The target was UPF0434 protein C8D89_101768, from Actinomycetes.

Target sequence: MPLGLDADLLEILACPAPDHGALRPGTPDDPEAAALTCTVCGRRYPVTDGIPVLLLSEATGGPPEDAAEPDLQKG

The binder was a helical minibinder of 84 residues, starting from this sequence: HLLSARQIFRAFRRAVKNGDKDEMMRLMRQQFSPDGFEQLSYNVERIFRLRRRVTKKNGGRLPAKFGRNMTRLIATNFVKIQNQ

Folding the sequences together gives this model.
Amino acid sequence: MPLGLDADLLEILACPAPDHGALRPGTPDDPEAAALTCTVCGRRYPVTDGIPVLLLSEATGGPPEDAAEPDLQKG
Amino acid sequence: HLLSARQIFRAFRRAVKNGDKDEMMRLMRQQFSPDGFEQLSYNVERIFRLRRRVTKKNGGRLPAKFGRNMTRLIATNFVKIQNQ
């Protein structure tokens, strides 16, 4: 895992998506990548300067949100 | 008025140092949109729970390195949201 955080801290962090899934170091393609990957949805969160950025807007991968917007979205 | 990134960092550092989860949550609600708060609050809860365990194991004291890392983690994510 990239430098900067205690292992205990990294271990308790969860995916910020509603699934709150456990995070694993790296990505499926590269276990040494500077990222954390949610074991539930597959979203990948960047690790910058040793600090995970656990924000949906910064994530890559994961399932597409439901293909349609909530049923109130018409446009 | 929204607080600057420096002001937020100092406030978060104080809340971490004091173990004051409720103050951390109050600051986050005050300074974030509801969506931003929701994305971070789950982990902040877990972080403070861990802080309590670590402090108990360390004779009531928070190890300085651990406190710095908690503060860096929360503050960095806060600043990223603010910049969106």

The site combined a hydrophobic patch, formed by target Leu9, Ile12, Leu13 and Ala14, with a largely nonpolar stretch from Ile51 to Leu56 that also offered backbone groups for hydrogen bonding. The target's Asp6, Asp8 and Asp49 added negative charge. The binder met this surface mainly with its third and fourth helices. All structures and changes in binding described here were computed, and none was measured.

The first step paired Asn43Val in helix 3 with Arg72Val in helix 4, and predicted affinity held level with the start. Binder Asn43 had hydrogen-bonded to the backbone of target Ala14, and binder Arg72 to that of target Asp49. The valines lost these bonds, and the binder's contacts with target Leu13 fell away. Nonpolar contact may have compensated, since Val43 lay against target Ala14 and Leu54 while Val72 stayed on target Ile51. Neither mutation was kept.

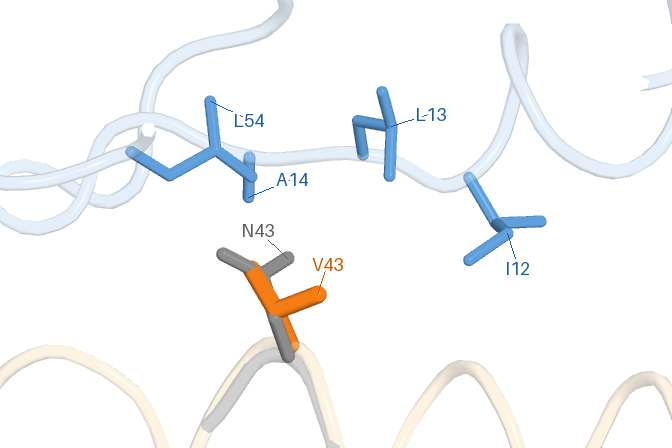
Binder Asn43Val is shown with target Ile12, Leu13, Ala14 and Leu54, with the old side chain gray, the new one orange and the target's residues blue. These views use one predicted model apiece and draw its polar contacts as dashes; the text follows the consensus of the predictions, so the two can differ.

Tyr42Thr and Asn43Phe, both in helix 3, were together predicted to be severely damaging. Binder Tyr42 had rested against target Ala14 and His20, beside the backbone bond made by Asn43. The variant could not be placed reliably on the target, so its contacts were unknown. Removing one ring and crowding in another next door may have spoiled the fit, but neither mutation could be blamed alone.

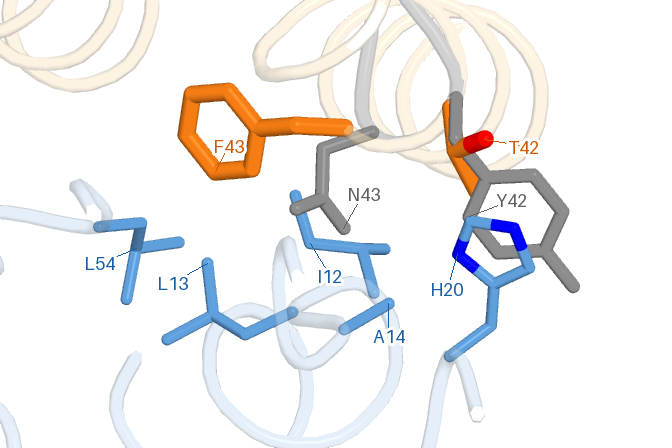
Binder Tyr42Thr and Asn43Phe are shown with target Leu13, Ala14, His20 and Leu54.

Arg46Glu, a charge reversal in helix 3, was predicted to be tolerated. The arginine had leaned on target Ile12 and hydrogen-bonded to its backbone, whereas the glutamate only grazed that residue. This suggested that neither the bond nor the positive charge contributed much. The starting sequence remained the best design so far.

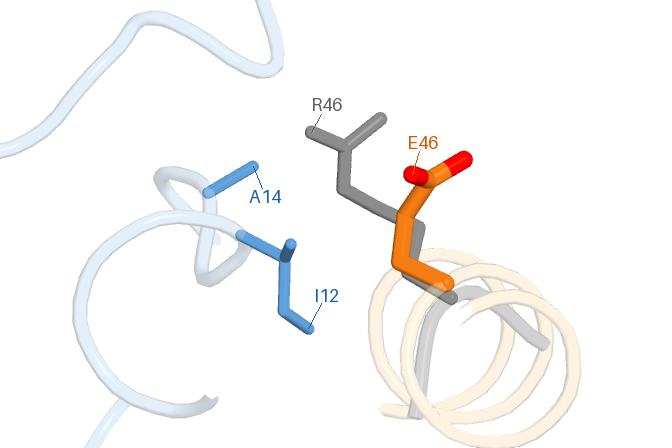
Binder Arg46Glu appears beside target Ile12 and Ala14.

At the same position, Arg46Asn left predicted affinity essentially unchanged. The shorter, neutral amide preserved both the contact with target Ile12 and the bond to its backbone. Elsewhere, binder Asn69 lost its hold on target Leu5 and Asp6 with no evident net cost. The mutation was not carried forward.

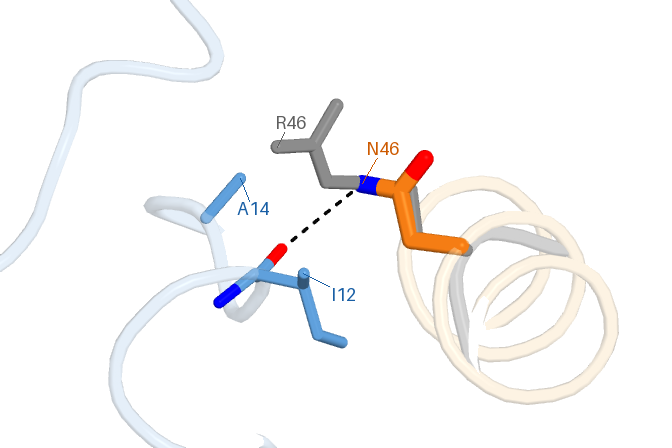
Binder Arg46Asn appears beside target Ile12 and Ala14.

When Arg46Val was combined with Gln84Tyr, at the binder's C terminus, predicted affinity fell. Valine still touched target Ile12 but could not bond to its backbone, and tyrosine replaced the glutamine's hydrogen bonds to target Ser57 and Glu58 with simple contact on Ser57. Binder Phe66 and Asn69 also disengaged from target Asp6. Because Arg46Glu had shed the same backbone bond harmlessly, the cost probably lay in the other changes or in their sum. The pair was dropped.

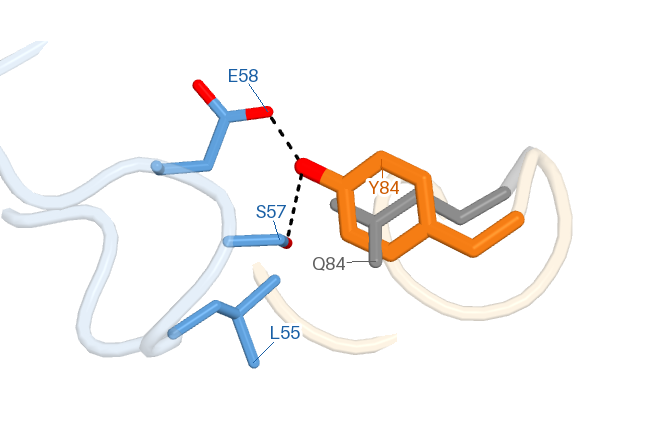
Binder Gln84Tyr is drawn with target Leu55, Ser57 and Glu58.

The next step introduced Asn69Gly and Leu73Ala into helix 4, and was predicted to be damaging. Binder Asn69 had touched target Leu5 and bonded to Asp6, while binder Leu73 had covered target Leu9 and Leu13. Glycine made no lasting contact, and alanine merely brushed target Ile51. The smaller residues probably left the hydrophobic patch underfilled, and glycine may also have loosened the helix.

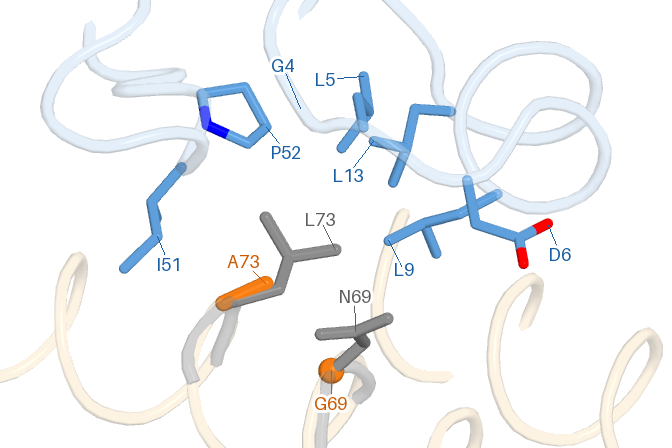
Binder Asn69Gly and Leu73Ala are shown with target Leu5, Asp6, Leu9, Leu13 and Ile51.

Arg72Ile, made alone in helix 4, brought no appreciable change in predicted affinity. Isoleucine gave up the arginine's bond to the backbone of target Asp49 but stayed against target Ile51. As with the earlier valine, a nonpolar side chain seemed an adequate stand-in for the arginine's aliphatic stem. Arg72 was retained.

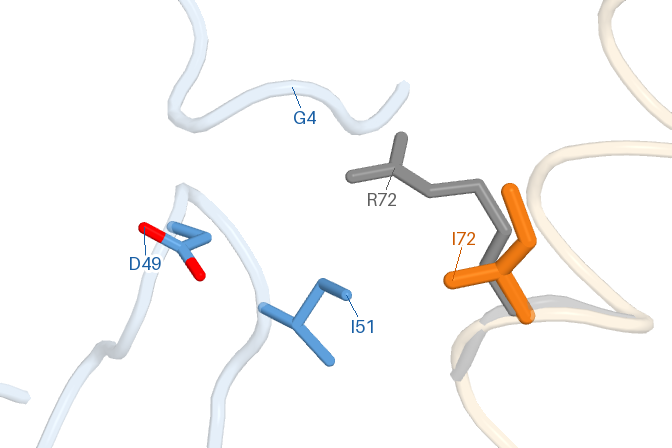
Binder Arg72Ile is drawn with target Gly4, Asp49 and Ile51.

Asn69Thr with Arg72His was predicted to be tolerated. Threonine exchanged the asparagine's contacts with target Leu5 and Asp6 for one with target Leu9, which binder Met70 ceased to touch. Histidine, like the other replacements at position 72, kept target Ile51 and lost the bond to Asp49. Helix 4 appeared able to redistribute these contacts at little cost, but with no gain the pair was set aside.

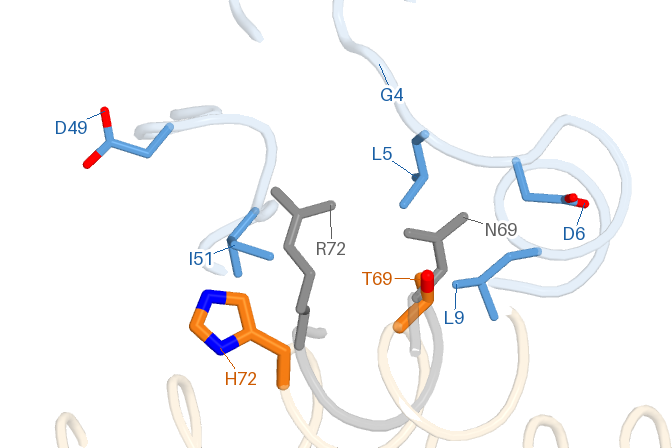
Binder Asn69Thr and Arg72His appear with target Leu5, Asp6, Leu9, Asp49 and Ile51.

With Met70Lys and Leu73Tyr, also in helix 4, predicted affinity stayed about where it was. Lysine traded the methionine's contact with target Leu9 for salt bridges to target Asp6 and Asp8. Tyrosine also left Leu9, but kept target Leu13 and reached Pro52 and Leu54. Meanwhile, binder Ile47 moved from target Leu13 to Ile12, binder Leu50 lost target Leu9, and binder Phe66 lost target Asp6. The new interactions may only have offset the uncovering of Leu9, and neither mutation was adopted.

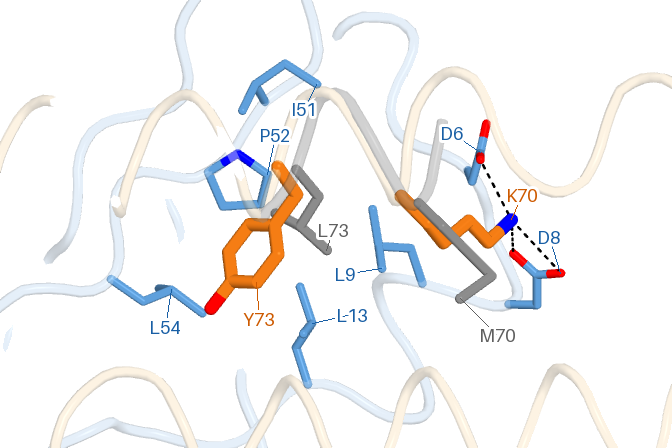
Binder Met70Lys and Leu73Tyr are shown with target Asp6, Asp8, Leu9, Leu13, Pro52 and Leu54.

Thr76Val, further along helix 4, was predicted to be tolerated. The two side chains have nearly the same shape, and both sat against target Ile51, so the threonine hydroxyl seemed to matter little. The starting sequence was still the best design so far.

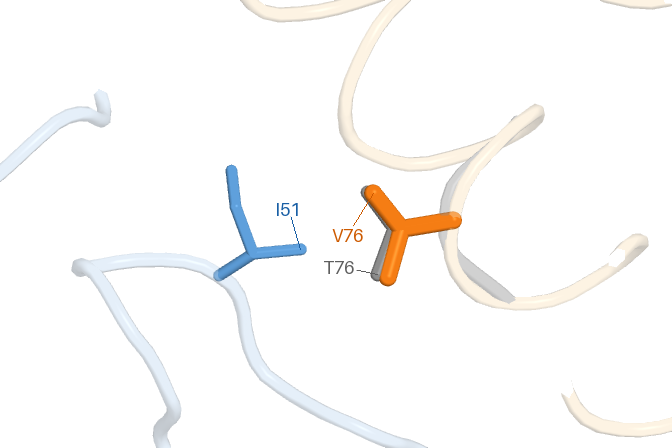
Binder Thr76Val appears beside target Ile51.

Lys65Arg and Phe66Leu were made together in helix 4, and predicted affinity rose sharply. Where the lysine had hardly reached target Asp6, arginine formed a salt bridge with it and lay against target Met1. Leucine kept the phenylalanine's contact with Asp6 and added target Leu9, although binder Asn69 lost target Leu5. The broad guanidinium group plausibly met the carboxylate more easily, and leucine may have fitted the hydrophobic patch better than a flat ring. Their contributions could not be separated, and both entered the best design so far.

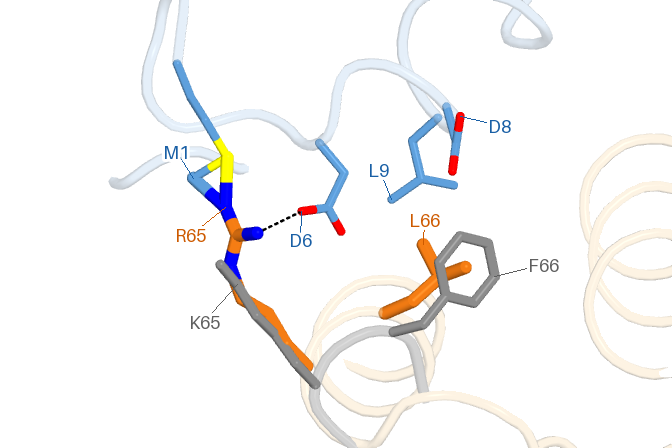
Binder Lys65Arg and Phe66Leu are drawn with target Met1, Asp6, Asp8 and Leu9.

On that background, Phe12Thr in helix 1 was predicted to be advantageous. Neither the large aromatic residue nor the small polar one made sustained contact with the target, and the one change noted at the interface was that binder Asn43 no longer nestled against target Ala14. The contacts did not explain the gain. Thr12 joined Arg65 and Leu66 in the best design so far.

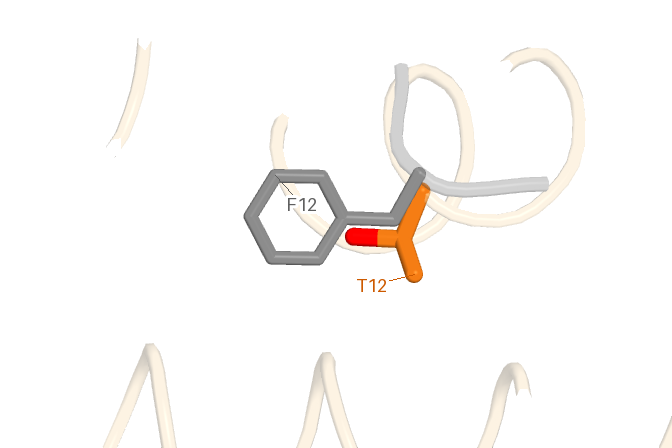
Binder Phe12Thr is shown with no target residue near enough to be drawn.

Adding Arg13Lys in helix 1 and Leu50Phe in helix 3 lowered predicted affinity. Binder position 13 had no stable contact with the target in either form. At position 50, phenylalanine touched target Asp8, Leu9 and Ile12 just as leucine had. Binder Arg46 even gained target Ala14, and binder Asn69 and Leu73 gained target Leu5, so the contacts offered no clear cause. A poorer fit of the ring or an indirect effect from helix 1 was possible, and both mutations were discarded.

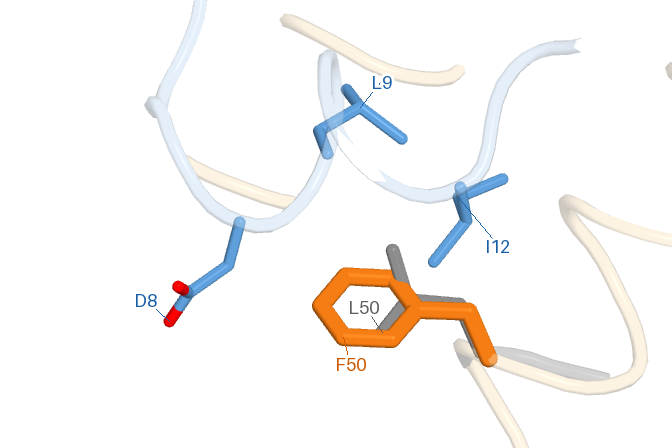
Binder Leu50Phe appears with target Asp8, Leu9 and Ile12.

The step that joined Leu50Val to Leu66Asp was predicted to be highly damaging. The shorter valine held on to target Leu9 and Ile12 but no longer reached Asp8. Aspartate lost the contacts that binder Leu66 had made with target Asp6 and Leu9, and new contacts from binder Asn43, Ile47 and Asn69 did not make up the deficit. A carboxylate would be poorly suited to this acidic and nonpolar surface, though its effect was not isolated. Both leucines stayed.

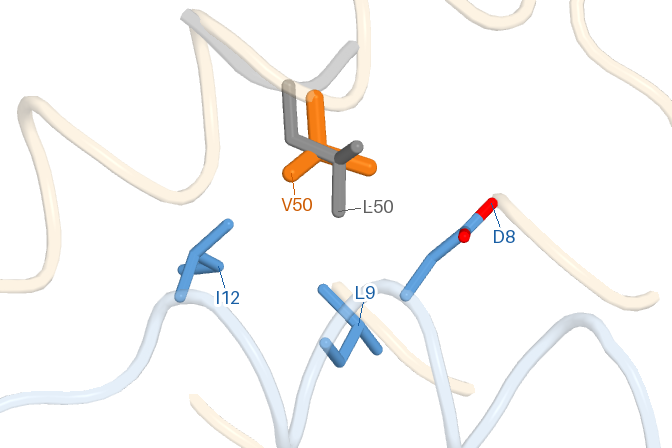
Binder Leu50Val appears with target Asp8, Leu9 and Ile12.

After Asn77Asp, a single mutation in helix 4, predicted affinity fell. The asparagine had hydrogen-bonded to the backbone of target Pro52 and Leu54. Aspartate kept the Leu54 bond and touched target Leu55, but lost Pro52. An amide can both donate and accept hydrogen bonds, whereas a carboxylate has no hydrogen to offer the proline's carbonyl, which probably accounted for the decline. Asn77 was retained.

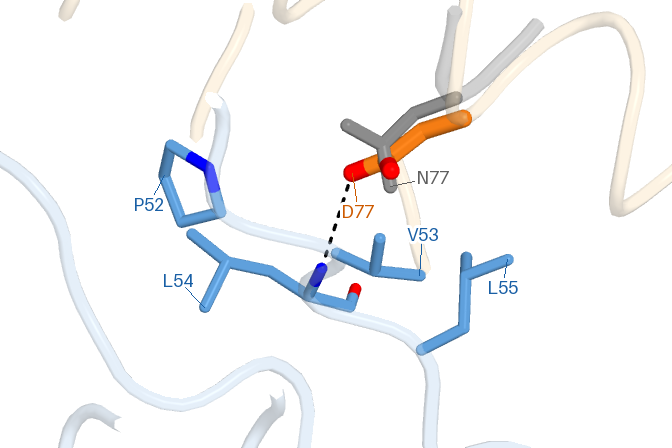
Binder Asn77Asp is drawn with target Pro52, Val53, Leu54 and Leu55.

Gln84Met was predicted to be tolerated. The glutamine's hydrogen bond to target Ser57 gave way to a glancing touch from methionine. A bond at the end of the chain, where mobility and water compete with it, was probably worth little. The best design so far did not change.

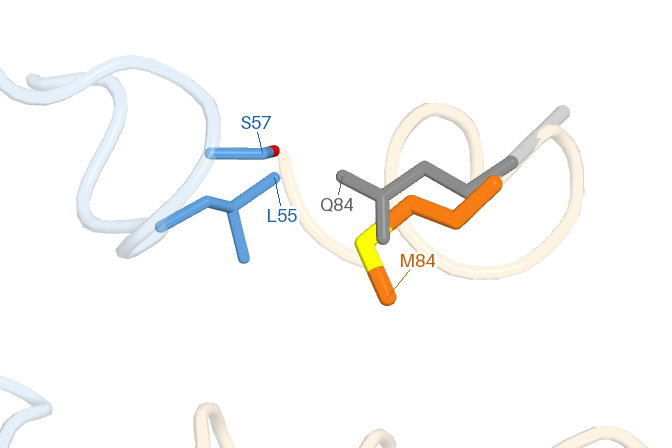
Binder Gln84Met is shown beside target Leu55 and Ser57.

Arg53Pro in helix 3, together with Arg65Gly in helix 4, produced a steep fall in predicted affinity. Proline lost the arginine's faint contact with target Ile12, and glycine removed both the salt bridge to target Asp6 and the contact with Met1. Binder Leu50 also slipped off target Leu9, while binder Ile47 and Asn69 picked up contact with target Ile12 and Asp6, respectively. The missing salt bridge was a plausible cause, but proline and glycine both tend to destabilize helices, so either mutation could have contributed. Neither was kept.

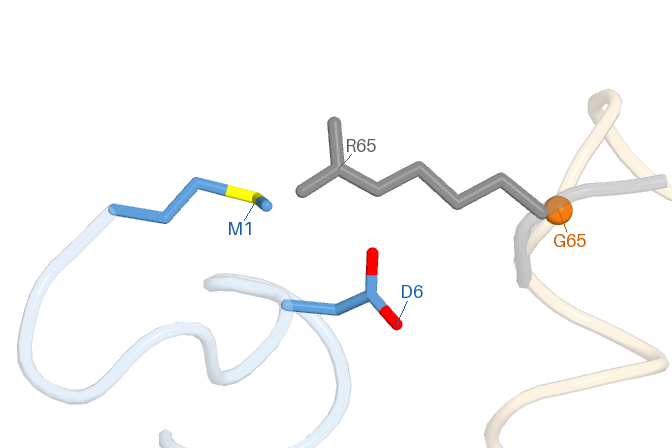
Binder Arg65Gly is drawn with target Met1 and Asp6.

The best design overall carried Phe12Thr, Lys65Arg and Phe66Leu. Its predicted affinity was far above that of the start, and its interface was modelled with confidence.

Final sequence: HLLSARQIFRATRRAVKNGDKDEMMRLMRQQFSPDGFEQLSYNVERIFRLRRRVTKKNGGRLPARLGRNMTRLIATNFVKIQNQ

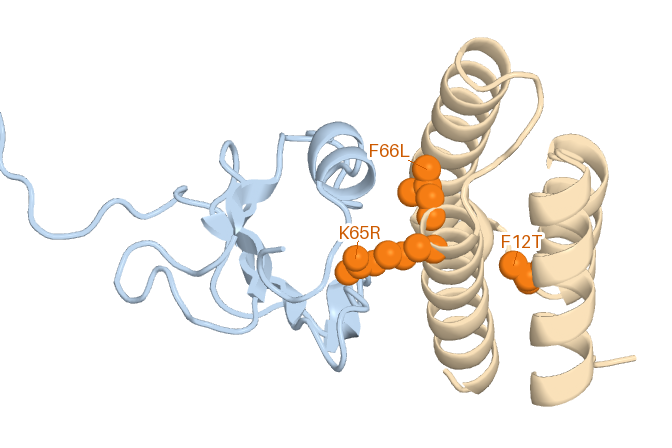
The whole final complex is shown with the target pale blue, the binder pale orange and the side chains that differ from the start as orange spheres.

Taken together, the predictions favored a binder that covered target Leu9, Ile12 and Leu13 with nonpolar side chains and met target Asp6 with a positive charge. Binder Ile47, Leu50, Leu66, Met70 and Leu73 provided the cover, and Arg65 the charge, with the evidence supporting Arg65 and Leu66 as a pair. At binder position 77, the predictions preferred an amide able to bond with the backbone of target Pro52 and Leu54. Away from the interface they preferred threonine at binder position 12, for reasons that remained unclear. Binder Tyr42 lay against target Ala14 and His20 but was never changed alone, and binder Gln39, Lys80 and Ile81 contacted the target between Val53 and Leu56 but were never varied.

There was more freedom at binder position 46, which accepted glutamate or asparagine, and at 84, which accepted methionine, although Val46 with Tyr84 was disfavored. Positions 72 and 76 seemed to need only a side chain that reached target Ile51. The predictions argued against aspartate at binder position 77 and, within the pairs tried, against Thr42 with Phe43, a larger or smaller replacement for Leu50, an acid at 66, alanine at 73, and glycine or proline in the helices that faced the target.